The target is the transcriptional regulator MraZ from Actinomycetota.

Target sequence: MEENHDAPMLLGQYDHTIDDKNRLTLPARFRQSFAGGAVVTRGMDGCLVVYPREQWTRLADAVRSHDSFKTDSRRMQRFFFAAAAEDSPDKQGRIVVPSALLETAGIDREVVVAGVLDHLEIWDRGAWRQEMQLVEGSAEDVAQRLATTRD

Starting binder sequence: MRERIRIAKMQYRRFAAKDLSDPRNWMALAQLLHKVDKLGDLIESGQGNSPEFIETYRQMERLVERLDQ

In silico complex, binder last:
Amino acid sequence: MEENHDAPMLLGQYDHTIDDKNRLTLPARFRQSFAGGAVVTRGMDGCLVVYPREQWTRLADAVRSHDSFKTDSRRMQRFFFAAAAEDSPDKQGRIVVPSALLETAGIDREVVVAGVLDHLEIWDRGAWRQEMQLVEGSAEDVAQRLATTRD
Amino acid sequence: MRERIRIAKMQYRRFAAKDLSDPRNWMALAQLLHKVDKLGDLIESGQGNSPEFIETYRQMERLVERLDQ
């Protein structure tokens, strides 16, 4: 019997808030994945990413060992490692997100936590809404354009 | 499957040579490298048909598409 639903995949999206001590409550279904620790850093599109410690270690090892990241190394290493913050969730499943990272992502209080298989993305809720509108509009417009005309 | 991973590694090397001067692409390149290594590990452990392999491969394809623009 295949046990696909036992795979460690992070899925779904959840509305949450950052409290006045910069703590994010991890969705309950994700807390076991972060029991060994969580690493927060900058994402690709103005969001933050949160990796379970094991997945962060694998990414960090790959970056350190690959020739491309070694040769341009100081700026890239500051991007990946100096800005990153590690924390362990408390009894209530909360992690502290440094204010500098919140500022770079434009996050005040209201966030969306989205599972992306092996990590989470943390978005300002307004920015997430805009991102989802752009994705839905762009995919629909492209599909319609391809179906009706190529001009 | 093994040929697609080889092609993805070649595309990563091409993009790395092109995109290393642009910090907006550094996380995408790191994730691409991580996904390619993970796909290789999954094949070596006999998991080339698993849901984890399929979803990781789709994520790798999206990263390649993003970097190609």

Every structure and every effect on binding described here is a computed estimate, presumably reasonable but not measured.

The first trial, L20I + M27L + P51V, gives a poorer predicted binder than the starting design, which remains the incumbent. The variant has no reliable placement on the target. In the incumbent, M27 on helix 2 lies against target M44, F79 and F80, loop residue L20 touches target S68, and P51 on helix 3 has no lasting contact. Branched leucine may fit the aromatic patch less easily than flexible methionine, although the three substitutions cannot be separated.

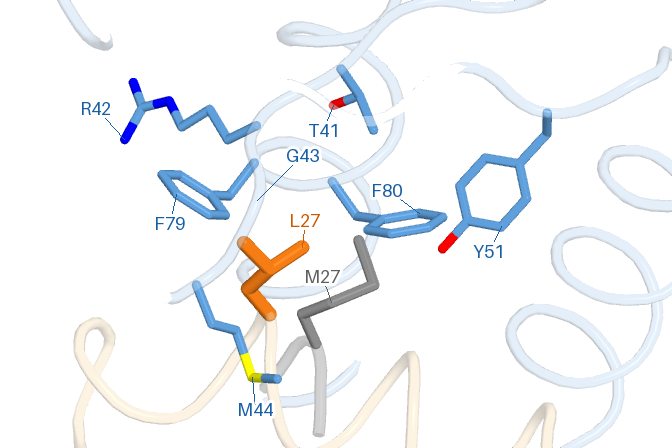
M27L beside target M44, Y51, F79 and F80, with the old side chain gray, the new one orange and target residues blue. The close-ups each come from a single predicted structure, whose polar contacts are dashed; the description keeps to bonds found in a majority of the models.

W26Q + M27F + H34V yields a better predicted binder and becomes the incumbent. The binder settles into a shifted pose. On helix 2, W26 lay across target R75, M76, F79 and F80, whereas Q26 keeps M76 and hydrogen-bonds to the backbone of target D72. F27 retains target M44 and F80, gives up F79 and reaches L59, M76 and F81, a hydrophobic cluster plausibly suited to an aromatic ring. V34 touches target R58 and L59, as the histidine did. Binder Y12 also gains hydrogen bonds to target H66 and S68, so the benefit may be spread widely.

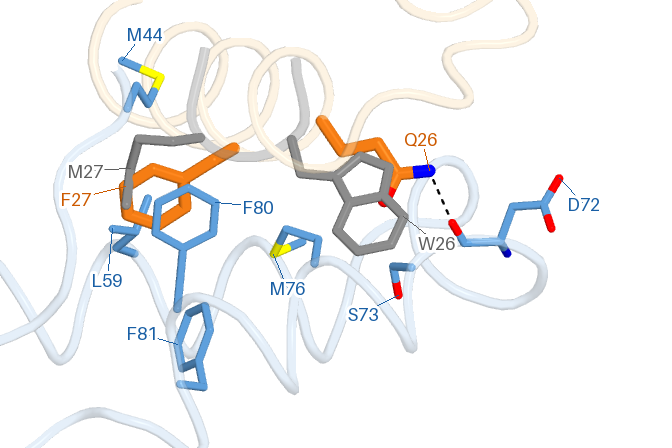
M27F and W26Q with target M44, L59, D72, M76, F80 and F81.

With M10E + D37E + E55A, the design is again a better predicted binder, and all three substitutions are kept. Position 10 on helix 1 and position 37 on helix 2 make no persistent target contact before or after. On helix 3, E55 touched target M9, while A55 rests against target L117 and binder E52 takes up M9. A small nonpolar side chain may suit a leucine neighbor, but such modest rearrangements explain the gain only in part.

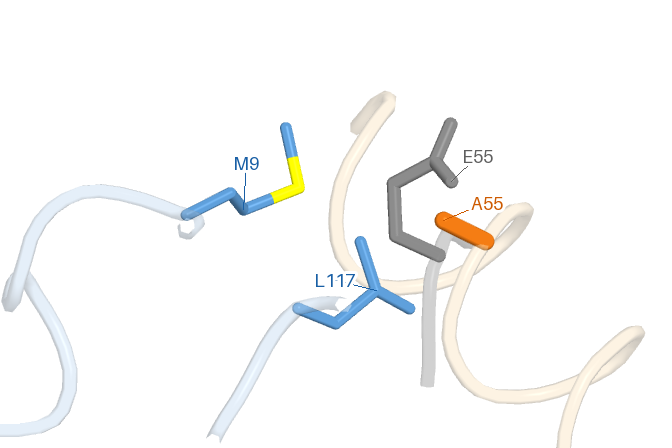
E55A with target M9 and L117.

A16G + R24Q + V34G produces a far poorer predicted binder, with no dependable pose. In the incumbent, R24 on helix 2 lies along target M44 and F80, V34 meets target L59, and A16 on helix 1 has no regular partner. Glutamine shortens the first side chain and glycine removes the second. Glycine also tends to destabilize helices, so the binder's own fold may suffer.

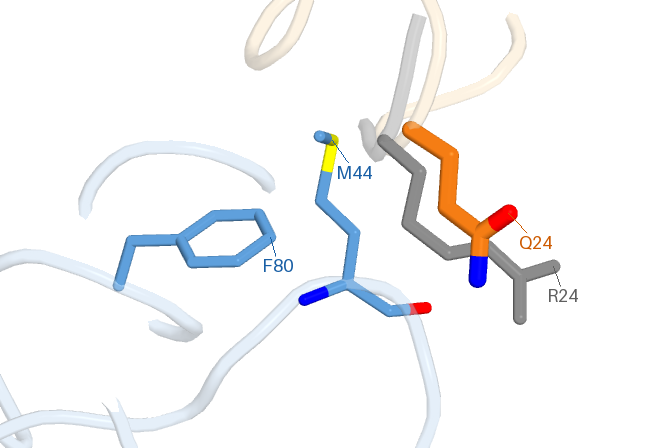
R24Q laid onto the earlier design's pose, beside target M44 and F80.

The next trial, F27N + K35N + D41S, is a much poorer predicted binder and cannot be placed with confidence. All three positions lie on helix 2. Small, polar asparagine replaces the ring that sat among target M44, L59, M76, F80 and F81, and N35 lacks the charge with which K35 paired with target D118. D41 had no stable contact, which makes the other two substitutions the likelier causes.

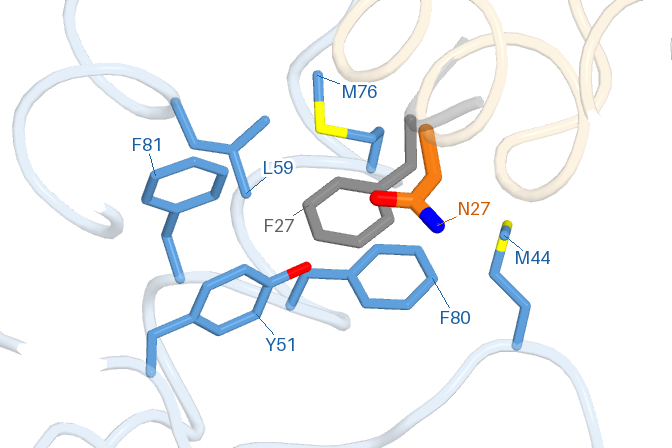
F27N laid onto the earlier design's pose, among target M44, L59, M76, F80 and F81.

L20F + A30M + R66E likewise makes a far poorer predicted binder, and no clear pose emerges. Binder L20 only grazed target T71, and A30 on helix 2 lightly touched target L59, A62 and V63. R66 on helix 3 was more engaged, lying against target M44 and forming a salt bridge with D45. Glutamate puts a negative charge where that aspartate had a positive partner, a plausible source of repulsion.

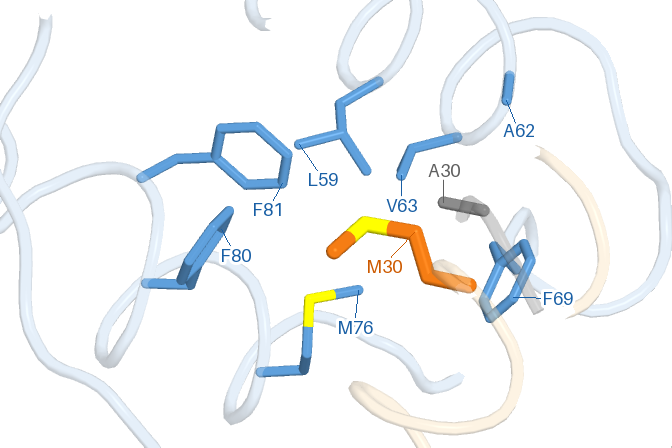
A30M with target L59, A62, V63, F69 and M76.

A much poorer predicted binder also results from R24L + L33V + R66S, whose position on the target is uncertain. The incumbent's R24 contacts target M44 and F80, and its L33, on helix 2, contacts target A62. Both replacements are nonpolar but shorter. Serine at position 66 cannot form the salt bridge to target D45, so losing the arginine may be costly even without charge reversal, though the accompanying substitutions could be responsible.

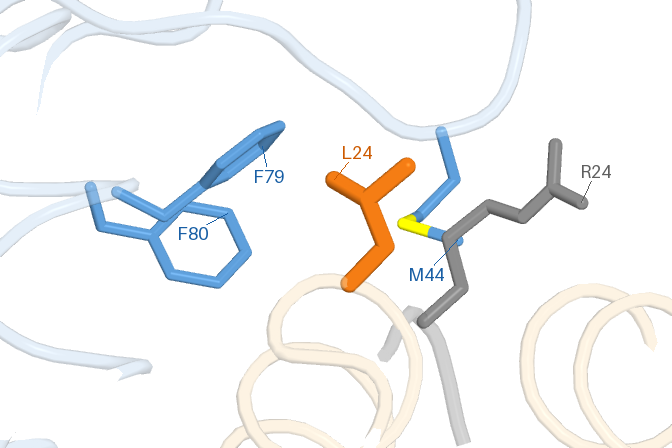
R24L beside target M44, F79 and F80.

Q11E + D41E + Q59R gives a better predicted binder and replaces the incumbent. Position 11 on helix 1 stays clear of the target. D41 had no lasting partner, but glutamate, longer by one methylene group, forms a salt bridge with target R58. On helix 3, R59 keeps the glutamine's contact with target L117 while giving up its hydrogen bond to the backbone of V116. The new charge pair is the most visible explanation, although it is not tested alone.

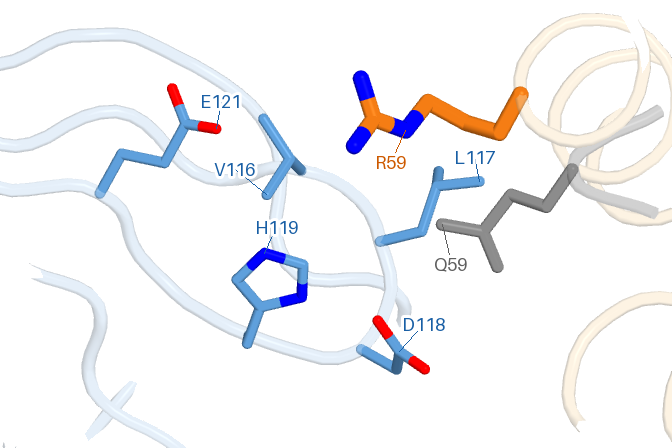
Q59R with target V116, L117, D118 and E121.

Under Q26W + F27N + T56V, the design becomes a far poorer predicted binder without a settled pose. Q26 had touched target T71, S73 and M76 and bonded to the D72 backbone, a bond that the restored tryptophan may be unable to reproduce. Asparagine again displaces F27 from the target's hydrophobic cluster. T56 on helix 3 only brushed target L117. That both F27N variants fare so badly suggests that position 27 needs nonpolar bulk.

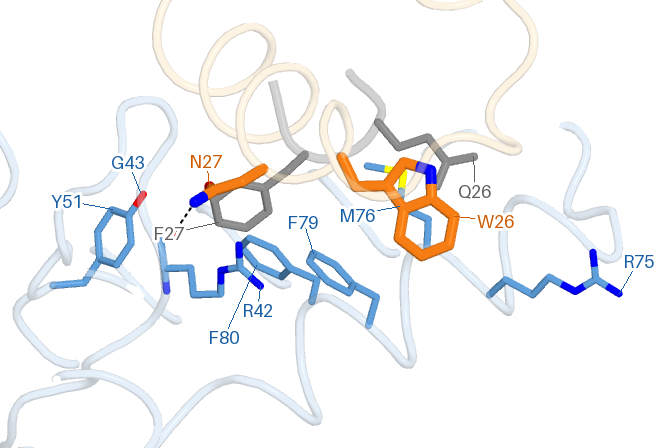
F27N and Q26W with target Y51, R75, M76, F79 and F80.

E37Y + E61K + R66H is a much poorer predicted binder, again with no trustworthy pose. In this incumbent, E37 forms a salt bridge with target R58, which tyrosine cannot maintain. Binder R66 pairs with target D45, lies against M44 and hydrogen-bonds to its backbone, and the shorter, mostly neutral histidine is an unlikely stand-in. E61 on helix 3 has no steady partner. The loss probably reflects removing charge pairs on both helices.

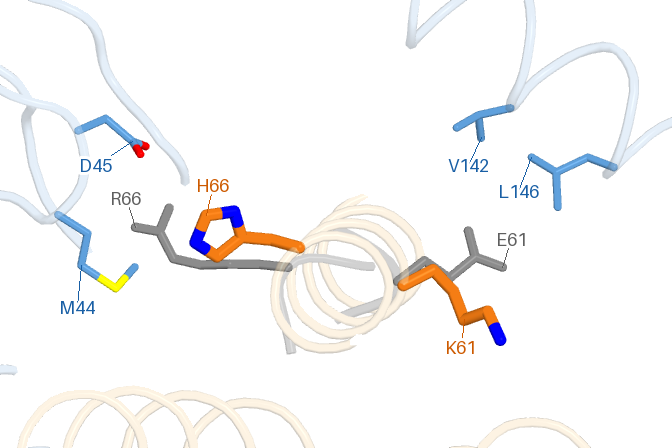
R66H and E61K laid onto the earlier design's pose, with target M44, D45, V142 and L146.

A16K + A30L + R59L leaves the design an essentially equal predicted binder, so the incumbent stays. Position 16 trades a faint contact with target F69 for one with S68. A30 touched target A62 and V63, and leucine extends to L59, F69, M76 and F81 as well. Binder L59 keeps target L117 and adds D118. The pose shifts, however, and binder F27 loses target L59 while binder L33 moves from target A62 to H66 and F69. The added bulk seems to redistribute the packing without improving it.

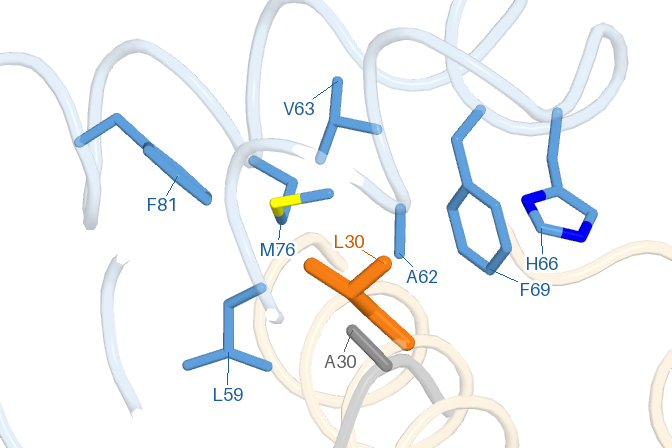
A30L among target L59, A62, V63, F69, M76 and F81.

R24F + L29M + E41D turns the incumbent into a far poorer predicted binder that lacks a convincing pose. On helix 2, R24 now only skims target M44, F79 and F80, L29 rests on target H66, and E41 pairs with target R58. Aspartate may be too short for that pairing, but earlier incumbents docked with D41, so the rigid ring at 24 or the change at 29 probably contributes.

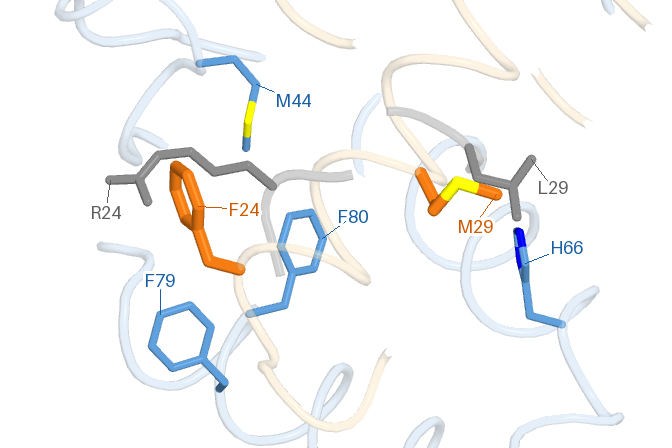
R24F and L29M with target M44, H66, F79 and F80.

From L20E + Q26S + R59K comes another much poorer predicted binder, with its placement unresolved. Binder L20 hydrogen-bonds to target T71 through its backbone, which glutamate could in principle still do, though it brings negative charge toward the loop carrying target D72. Serine may be too short to reach the D72 backbone as Q26 does. Lysine preserves the charge of R59 beside target L117 and looks the mildest change.

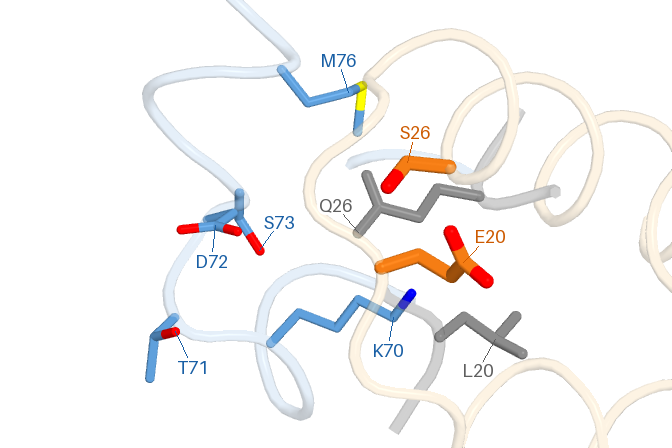
Q26S and L20E beside target K70, T71, D72, S73 and M76.

E41D + R59F + E61N is a poorer predicted binder, though it still docks. D41 loses the salt bridge to target R58, while F59 keeps target L117 and adds V116. Position 61 remains out of contact. The extra nonpolar contact does not rescue the variant, and the result supports the inference that position 41 benefits from glutamate's reach.

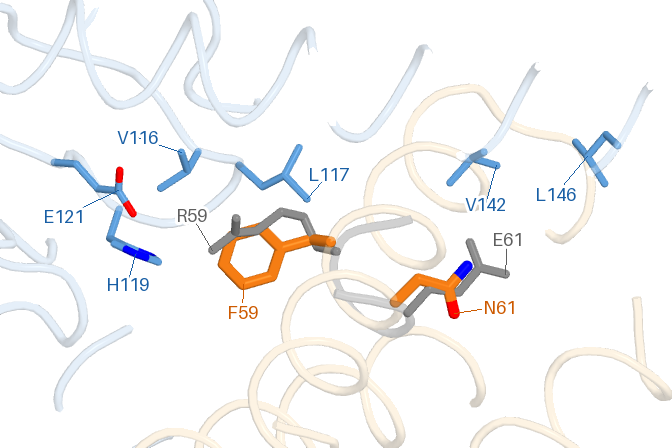
R59F and E61N with target V116, L117, H119, V142 and L146.

K35A + K38R + R59Q also makes a poorer predicted binder. Alanine removes the salt bridge from position 35 to target D118. Q59 hydrogen-bonds to that aspartate and still touches target L117, but a neutral partner may not compensate for the lost lysine. Position 38 on helix 2 has only marginal contact with target R58 as either lysine or arginine.

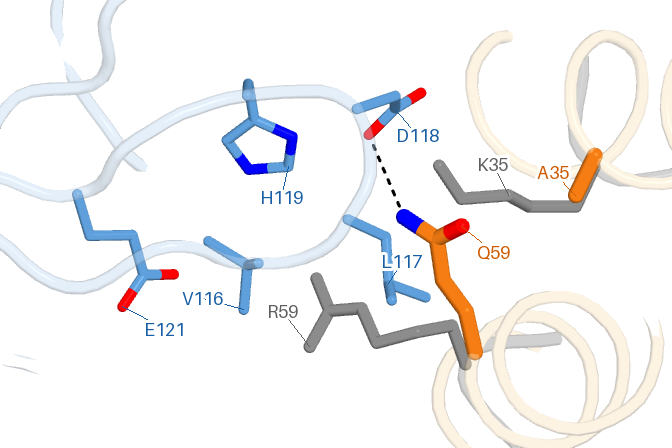
R59Q and K35A with target V116, L117, D118 and H119.

Y12F + F15V + I54R yields a better predicted binder and is carried forward. On helix 1, F12 lies against target H66 as the tyrosine did, suggesting that the hydroxyl is dispensable here. Neither position 15 on that helix nor position 54 on helix 3 contacts the target consistently. Elsewhere, binder F27 gains target W56, L33 replaces L29 against target H66, and A30 exchanges target V63 for F69. The substituted residues' own contacts do not explain the gain, which may come from a subtle reseating of helix 2.

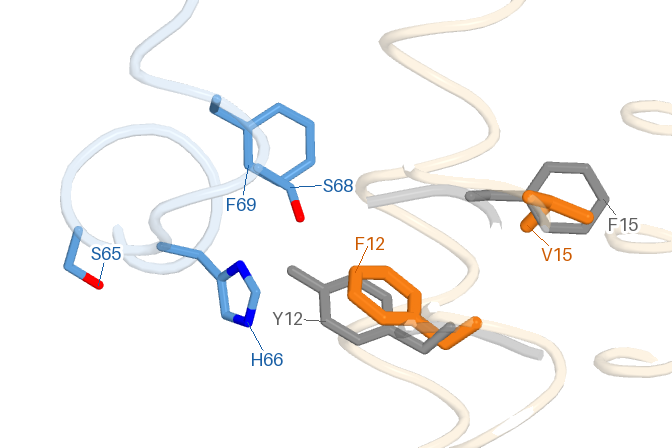
Y12F and F15V with target S65, H66, S68 and F69.

This incumbent is the best design overall, a far better predicted binder than the starting one, with a confidently modelled interface. It carries M10E + Q11E + Y12F + F15V + W26Q + M27F + H34V + D37E + D41E + I54R + E55A + Q59R.

Final binder sequence: MRERIRIAKEEFRRVAAKDLSDPRNQFALAQLLVKVEKLGELIESGQGNSPEFRATYRRMERLVERLDQ

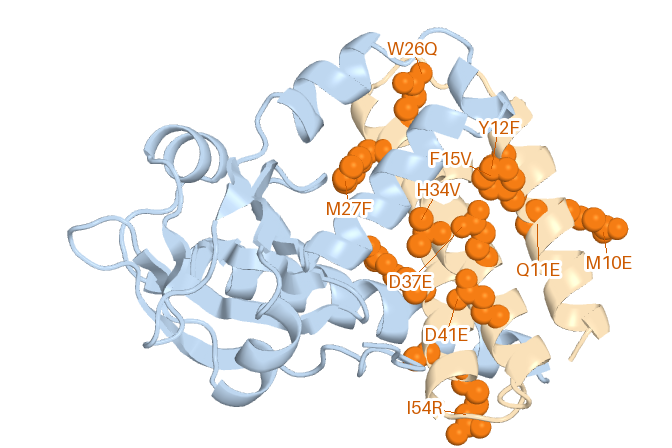
The final complex, with the target pale blue, the binder pale orange and side chains that differ from the start as orange spheres.

The predictions favor an interface centered on binder helix 2, with a large aromatic residue at 27 set among target M44, W56, L59, M76, F80 and F81. Beside it, binder Q26 bonds to the backbone of target D72, and Q31 to target Y51. Nonpolar binder residues extend the surface, with F12 and L33 on target H66, L29 and A30 on F69, V34 on L59, and A55 on L117. Long charged side chains are favored around this core: glutamates at 37 and 41 for target R58, lysine at 35 for target D118, and arginine at 66 for target D45. Binder position 59 touches target L117 with varied side chains, and extra bulk at 30 brings no evident benefit.

Although every substitution is tested in combination, the predictions argue against a small polar residue at 27, glycine in the helices, replacing R24, and shortening, neutralizing or reversing the side chains that form the salt bridges.